Target, a DUF4410 domain-containing protein from Neisseria: MKKHTIFLAAALAAASASATEIHIAHSIPYQDESRIDRRITSECTKIGEFMSESVAKNAAKQGITVVRTAEDLSGQHTYAKIEIDSAVSAGSAYIGHSKSISIYAELIENGEVVRKTSLTRHSGGGFMGGFKGSCAVLNRTANVLGKDIAKWLGGQESR
Starting binder, a nanobody: QVQLVESGGGSVQAGGSLRLSCAASGQNLEILAWGWFRQAPGKEREGVAALDLVFDEAYYADSVKGRFTVSLDNAKNTVYLQMNSLKPEDTALYYCAAEVDIGLNPTVSSTAVYWGQGTQVTVSA

Modelled complex:
């Protein structure tokens, strides 16, 4: 019993090692902004920032330290390169219209891509658009998608 | 699936109060938002109040601000609408709605909206 407890404590201390920080962009960028509806890119300017904040917050709940930085990520040993592939806002708030965000992510360790994923959240048919403006709904979608990205960082695919 | 059941409707004199309840049941209940809606005869359904659980924010239609309060008992998956200072104009069939996270899917909605059957609120002058 005492040997198992000592080894467990030592292993847990090593598992909680402060050496692994995952860096991400302070604001998640678009892969190709020219492919996004200009009204979204010009009016809904917080999507990438809300997504980045959500990744860090949700990763912390899993015991994963995420550092948001405005600097070039490629200088870091461990980072996630996350890009928004699409952001769509169509239809009417009352009839239920599609809001969606898609991302692509690579986890890089020591210059090598060790995992990658593509994730999409659709908010079609929701009712919050009747209470919020379109940008607020997209920000909300980005926030939920940040939770999915954080699960992926922890080694789980979002279900 | 997810089932929503409203209760607490009824008749009341103007200036009175009612509290509506909406209980959700079903498997895998990851609720992202609750909504209260109403529909008076001959009118379109309108949003009354909402509770956004993603940002932890409450919203109200201008016509009910200061009189209605939305609240949640998360342990019971039950949302409430406290309606005070009721007016004849508040007479309607009241519905609850829930937006539920049903998981990631690249081709279909990642959420589903469920609606209750409604509960009648009648406010006499």
């Amino acid at each position: 019993m005492k040997k198992h407890t000592i080894f467990l404590a030592a292993a847990l201390a090593a598992a909680s090692a402060s050496a692994t920080e995952i860096h991400i962009a302070h604001s998640i960028p678009y892969q190709d902004e020219s492919r996004i509806d200009r009204r979204i890119t010009s009016e809904c300017t917080k999507i990438g920032e809300f997504m980045s904040e959500s990744v860090a917050k949700n990763a912390a709940k899993q015991g994963i330290t995420v550092v948001r930085t405005a600097e070039d990520l490629s200088g870091q040993h461990t980072y996630a390169k996350i890009e928004i592939d699409s952001a769509v806002s169509a239809g009417s708030a009352y009839i239920g219209h599609s809001k969606s965000i898609s991302i692509y992510a690579e986890l890089i360790e020591n210059g090598e891509v060790v995992r990658k994923t593509s994730l999409t959240r659709h908010s079609g048919g929701g009712f919050m658009g009747g209470f919020k403006g379109s940008c607020a709904v997209l920000n909300r979608t980005a926030n939920v998608l940040g939770k999915d990205i954080a699960k992926w960082l922890g080694g789980q695919e979002s279900r | 699936q997810v089932q929503l059941v409203e209760s607490g409707g009824g008749s009341v004199q103007a200036g009175g109060s009612l509290r509506l309840s909406c209980a959700a049941s079903g498997q895998n209940l990851e609720i992202l938002a609750w909504g209260w809606f109403r529909q008076a005869p001959g009118k379109e359904r309108e949003g009354v109040a909402a509770l956004d659980l993603v940002f932890d924010e409450a919203y109200y239609a201008d016509s009910v601000k200061g009189r209605f309060t939305v609240s949640l008992d998360n342990a019971k998956n039950t949302v409430y609408l406290q309606m005070n200072s009721l007016k004849p104009e508040d007479t309607a069939l009241y519905y609850c709605a829930a937006e539920v996270d049903i998981g990631l899917n690249p081709t279909v909605s990642s959420t589903a909206v469920y609606w209750g059957q409604g509960t009648q609120v009648t406010v006499s002058a």

The binding site combined a greasy patch with a strongly basic surface. Target helices supplied F127, M128, F131, R140, V144, K147, D148 and K151, a target strand supplied T117 to H122, and nearby loops added G125, G126 and K132. In the starting binder, A33, F37, A50 and Y59 packed against the target's F127, M128 and F131, while D52, E57, E99 and D101 formed salt bridges with its lysines and arginines. All structures and binding effects described here were computed, and none has been tested at the bench.

Each round changed the parent sequence, meaning the best design up to that point.

**Round 1: D101->F + T111->N**

This round made two substitutions in CDR3, D101->F + T111->N. The pair was favored by the calculation and became the new parent sequence. D101 had formed salt bridges with the target's R121 and K147; F101 instead packed against R121, V144 and K147. T111 had made only slight contact with the target's H122, whereas N111 hydrogen-bonded to R121. An aromatic ring can rest on both V144 and the carbon chains of basic residues, which may have offset the lost charge pairs. The two changes came together, so their shares cannot be separated.

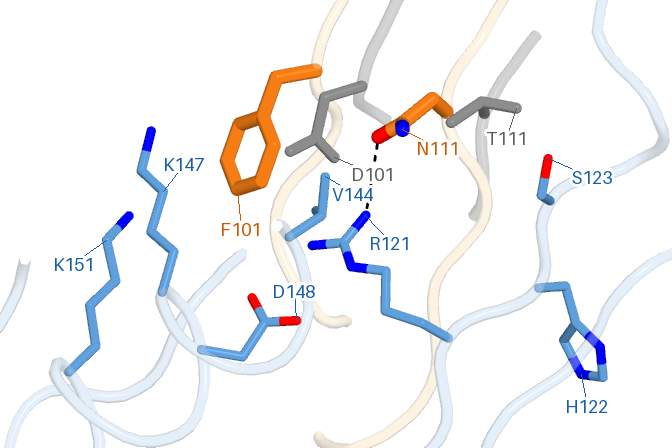
Close-up of D101->F + T111->N, with old side chains gray, new ones orange and the target's residues, including R121, V144 and K147, blue. Dashes in these pictures mark polar contacts in a single prediction; only those that persist from model to model count as bonds in the text.

**Round 2: L32->W**

The substitution L32->W in CDR1 was predicted to weaken binding by a large margin, and the parent sequence stayed in place. L32 had made a backbone hydrogen bond to the target's R140. W32 packed on R140 and V144, but that backbone bond was gone, as were the packing of D52 on R140 and of F101 on K147. Tryptophan's bulk probably disturbed its neighbors more than its new contacts repaid.

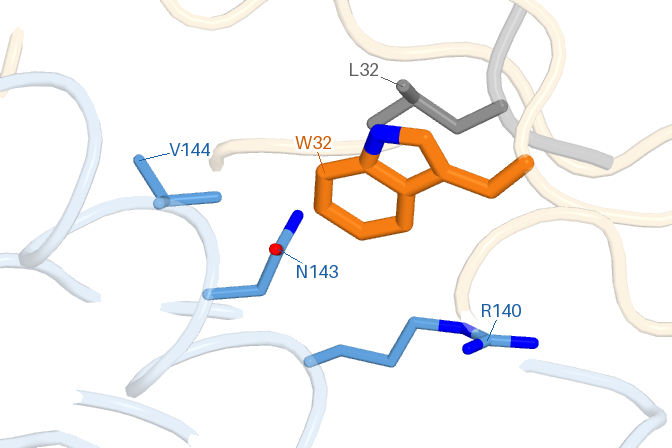
Close-up of L32->W beside the target's R140, N143 and V144.

**Round 3: A112->K**

Late in CDR3, the substitution A112->K was predicted to be harmless, scoring level with the parent sequence, which was retained. Neither alanine nor lysine held a steady contact with the target. The model did show a new backbone hydrogen bond from the binder's P106 to the target's S158, without any change in the overall result. A side chain pointing at no particular partner would be expected to matter little.

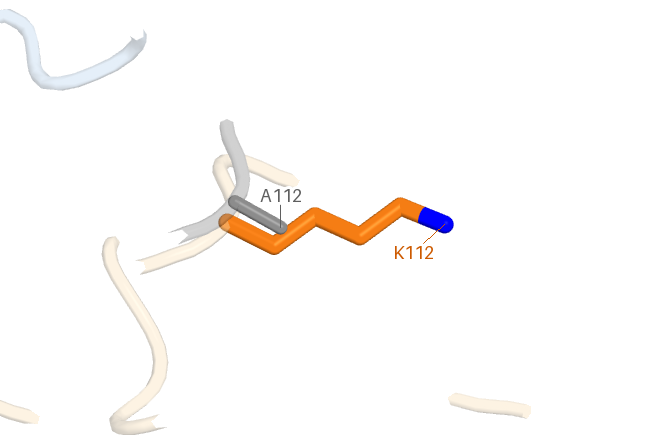
Close-up of A112->K, where no target residue is close enough to be drawn.

**Round 4: E99->R**

The substitution E99->R, in CDR3, scored far below the parent sequence and was not kept. E99 had packed on the target's F127 and formed a salt bridge with its R140. With R99, the model no longer placed the binder reliably, so no new contacts can be read. The likely reason is charge: an arginine here would face the target's own arginine, replacing attraction with repulsion.

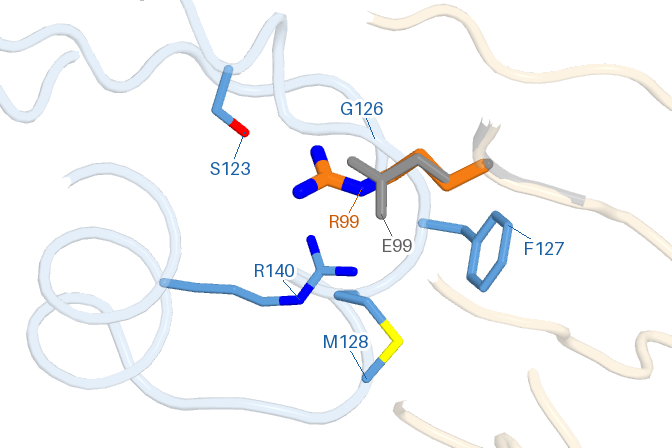
Close-up of E99->R, with the variant laid onto the earlier design's pose, near the target's F127, M128 and R140.

**Round 5: L104->W + V108->H**

Two CDR3 substitutions, L104->W + V108->H, left the predicted binding essentially unchanged, so the parent sequence was kept. L104 had packed on the target's L119 and D148. W104 reached L119, R121, S158 and R159, and its side chain hydrogen-bonded to the backbone of T120. V108, however, had packed on T120, and H108 held no steady contact. Backbone hydrogen bonds from T107 and S109 to T120 also disappeared. Gains and losses may have cancelled, though the pairing hides what each substitution did.

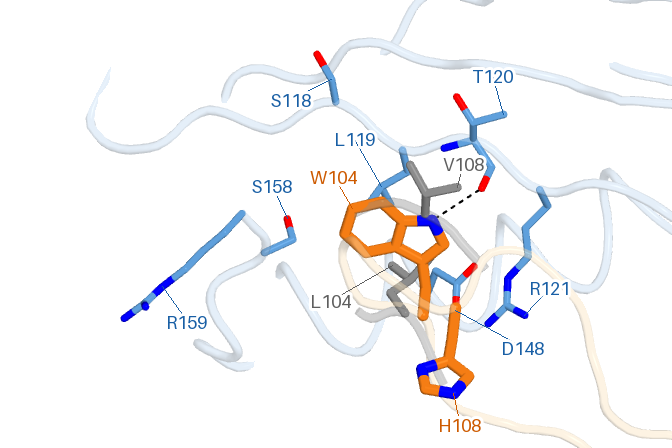
Close-up of L104->W + V108->H, with the target's L119, T120, R121 and S158 among the residues drawn.

**Round 6: F55->D**

In CDR2, the substitution F55->D was predicted to strengthen binding by a large margin, and it was carried forward into a new parent sequence. F55 had packed on the target's F50, N139 and R140. D55 gave up that packing for a salt bridge with the target's K132. Some contacts elsewhere were lost, including the backbone hydrogen bonds from L32 to R140 and from T107 to T120. An acid suits this basic stretch of the target, and the new charge pair plausibly outweighed those losses.

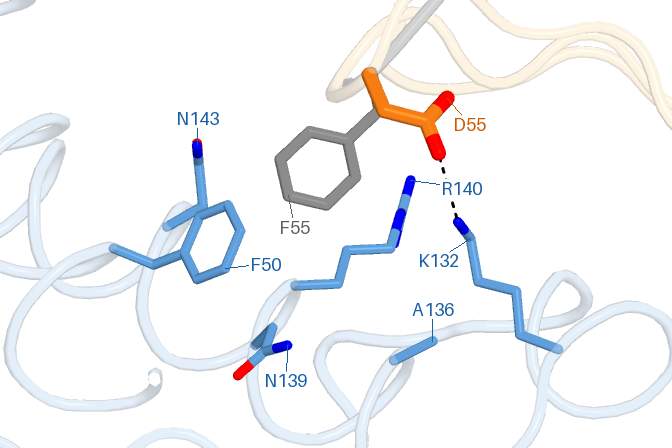
Close-up of F55->D, with the target's F50, K132, N139 and R140 among the residues drawn.

**Round 7: G103->L**

The substitution G103->L, in CDR3, scored about even with the parent sequence and was not adopted. G103 had only grazed the target's R121, and L103 settled into no lasting contact at all. Around it, T107 regained its backbone pairing with T120, while F101 lost its packing on K147 and K151. The added greasy side chain apparently found no surface to cover, which fits the flat result.

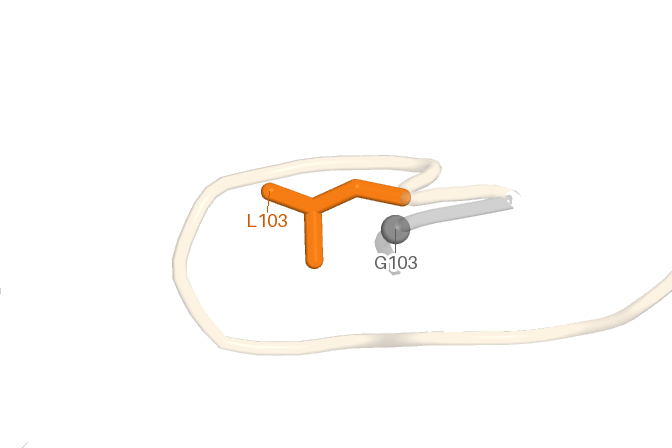
Close-up of G103->L, with the old binder laid onto the new pose and no target residue close enough to be drawn.

**Round 8: D52->E + N111->V**

This round joined a CDR2 substitution to one in CDR3, D52->E + N111->V. The combination was strongly disfavored by the calculation, and the parent sequence stood. D52 had formed salt bridges with the target's K132 and R140 and packed on M128; N111 had hydrogen-bonded to R121. The model found no dependable placement for the double variant. Valine cannot make the side-chain hydrogen bond that asparagine did, and glutamate is longer than aspartate, but the data do not show which change did the harm.

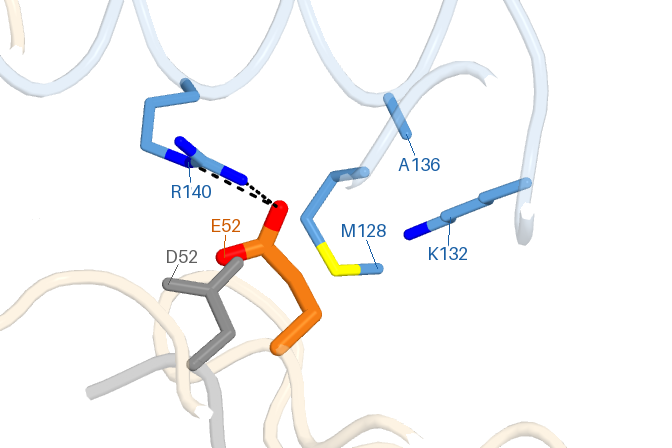
Close-up of D52->E, with the target's M128, K132, A136 and R140 drawn.

**Round 9: F101->E**

The substitution F101->E returned an acid to this CDR3 position and was predicted to be harmful, so F101 remained. The phenylalanine had packed on the target's V144, K147 and K151. E101 formed salt bridges with R121 and K147, yet it also sat close to the target's D148, a like charge. That repulsion, together with the lost packing on V144, may explain why two apparent salt bridges did not pay off.

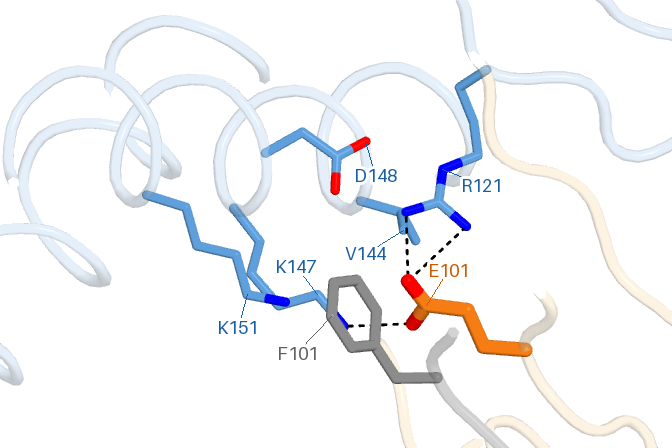
Close-up of F101->E, with the target's R121, V144, K147, D148 and K151 drawn.

**Round 10: N111->S**

In CDR3, the substitution N111->S was predicted to be helpful and gave a new parent sequence. Both side chains hydrogen-bonded to the target's R121. With S111 in place, the binder's E99 also formed a salt bridge with R121, and L32 and V54 packed on V144, although I102 lost its backbone hydrogen bond to R121. Serine is smaller than asparagine, which perhaps let E99 share the same arginine.

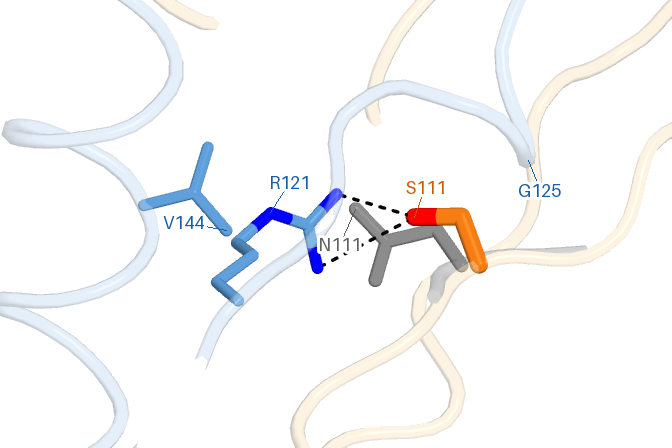
Close-up of N111->S, with the target's R121, G125 and V144 drawn.

**Round 11: S111->A**

The substitution S111->A, at the same CDR3 position, scored far below the parent sequence, and serine was retained. S111 had hydrogen-bonded to the target's R121; A111 made only fleeting contact with it. The salt bridge from E99 to R121 vanished too, as did the hydrogen bonds from S109 to R121 and D148. Alanine is close to serine in size but has no polar group, so the lost polarity is the likely cause.

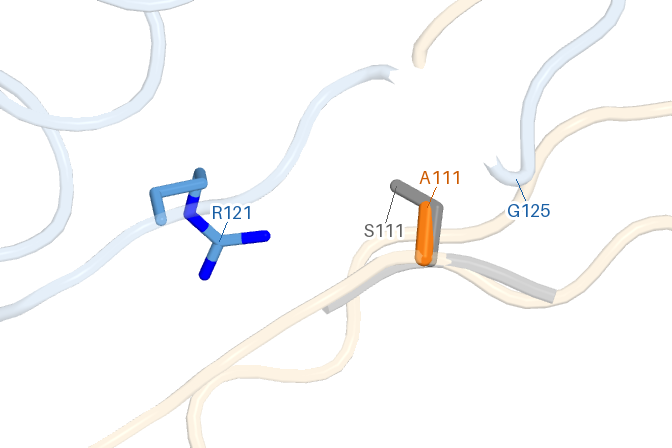
Close-up of S111->A, with the target's R121 and G125 drawn.

**Round 12: F101->W**

Exchanging one aromatic for another in CDR3, the substitution F101->W made no real difference to the predicted binding, and the parent sequence was kept. F101 had packed on the target's V144, K147 and D148. W101 packed on K147, D148 and K151 and added a hydrogen bond to D148. Both rings could cover this part of the target, which probably accounts for the similar scores.

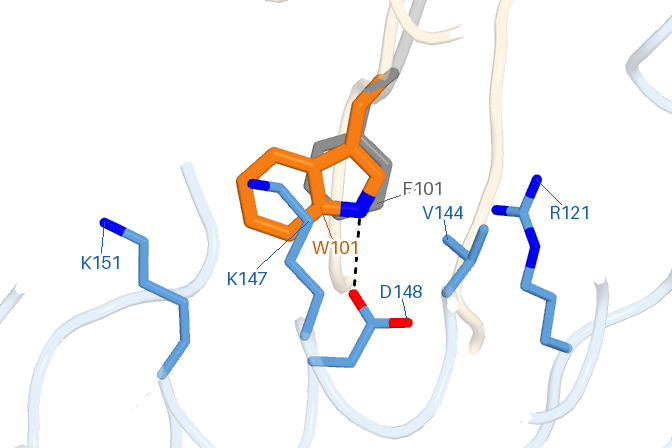
Close-up of F101->W, with the target's V144, K147, D148 and K151 among the residues drawn.

**Round 13: E99->F + G103->N**

Two CDR3 substitutions, E99->F + G103->N, were together predicted to weaken binding severely, and neither was kept. E99 had held salt bridges with the target's R121 and R140 and packed on G126, while G103 had only brushed D148. The model offered no reliable pose for the variant. Phenylalanine cannot replace a negative charge between two arginines, a plausible reason for the drop, although the pair was never separated.

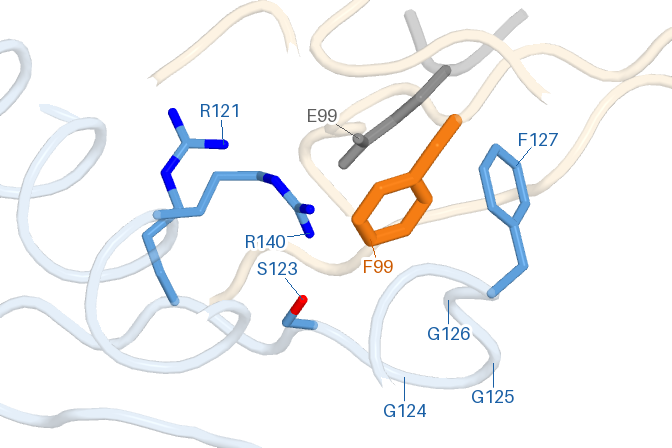
Close-up of E99->F, with the target's R121, G126, F127 and R140 among the residues drawn.

**Round 14: S111->D**

The substitution S111->D, again in CDR3, was heavily disfavored by the calculation, leaving the parent sequence unchanged. S111 had hydrogen-bonded to the target's R121, but D111 held no steady contact, despite carrying the charge opposite to arginine's. E99 also lost its salt bridge with R121. A second acid close to E99 may have been unwelcome, though the contacts do not settle the point.

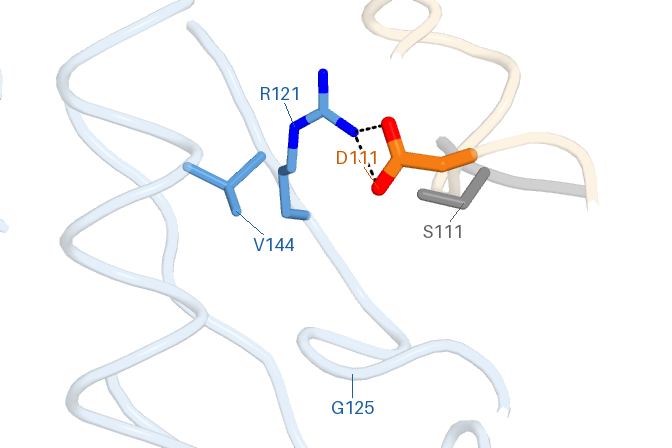
Close-up of S111->D, with the target's R121, G125 and V144 drawn.

**Round 15: A97->L**

At the start of CDR3, the substitution A97->L scored on a par with the parent sequence and was not adopted. Both A97 and L97 packed on the target's F127, and E99 gained packing on the same residue. The larger side chain kept the same greasy partner, so a small effect is unsurprising.

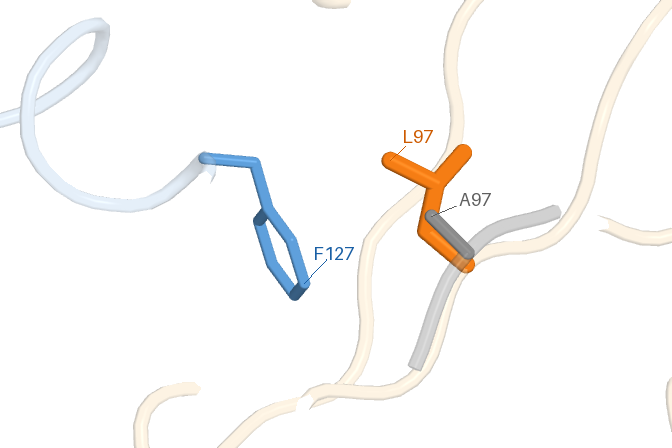
Close-up of A97->L beside the target's F127.

**The final design**

The best design was the parent sequence left by round 10. It differed from the starting binder by F55->D, D101->F and T111->S, and was predicted to bind far more strongly.

Final binder: QVQLVESGGGSVQAGGSLRLSCAASGQNLEILAWGWFRQAPGKEREGVAALDLVDDEAYYADSVKGRFTVSLDNAKNTVYLQMNSLKPEDTALYYCAAEVFIGLNPTVSSSAVYWGQGTQVTVSA

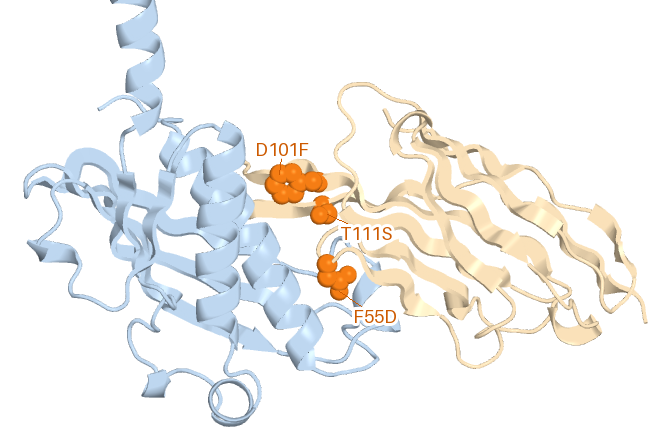
The whole final complex, with the target pale blue, the binder pale orange and the side chains that differ from the start shown as orange spheres.

**What this target wants from a binder**

The predictions favor acids placed precisely against the target's basic residues. Position 55 preferred aspartate, facing K132, to phenylalanine. Position 99 appears to need its glutamate, near R121 and R140: arginine failed alone, and phenylalanine failed alongside another change. D52, which pairs with K132 and R140, is best left alone, though its only test was a joint one.

More acid is not always better. Position 101 favored an aromatic, phenylalanine or tryptophan, over glutamate, which sat near D148. Position 111 called for a small, polar, uncharged side chain able to hydrogen-bond to R121: serine beat asparagine, while alanine and aspartate both fared badly.

The greasy patch of F127, M128 and F131 was met by A33, F37, A50, Y59, A97 and V113. Of these, only A97 was tested, and it tolerated leucine. Position 32 should not be filled with tryptophan. Positions 103 and 112 offered little: leucine and lysine there, respectively, changed almost nothing.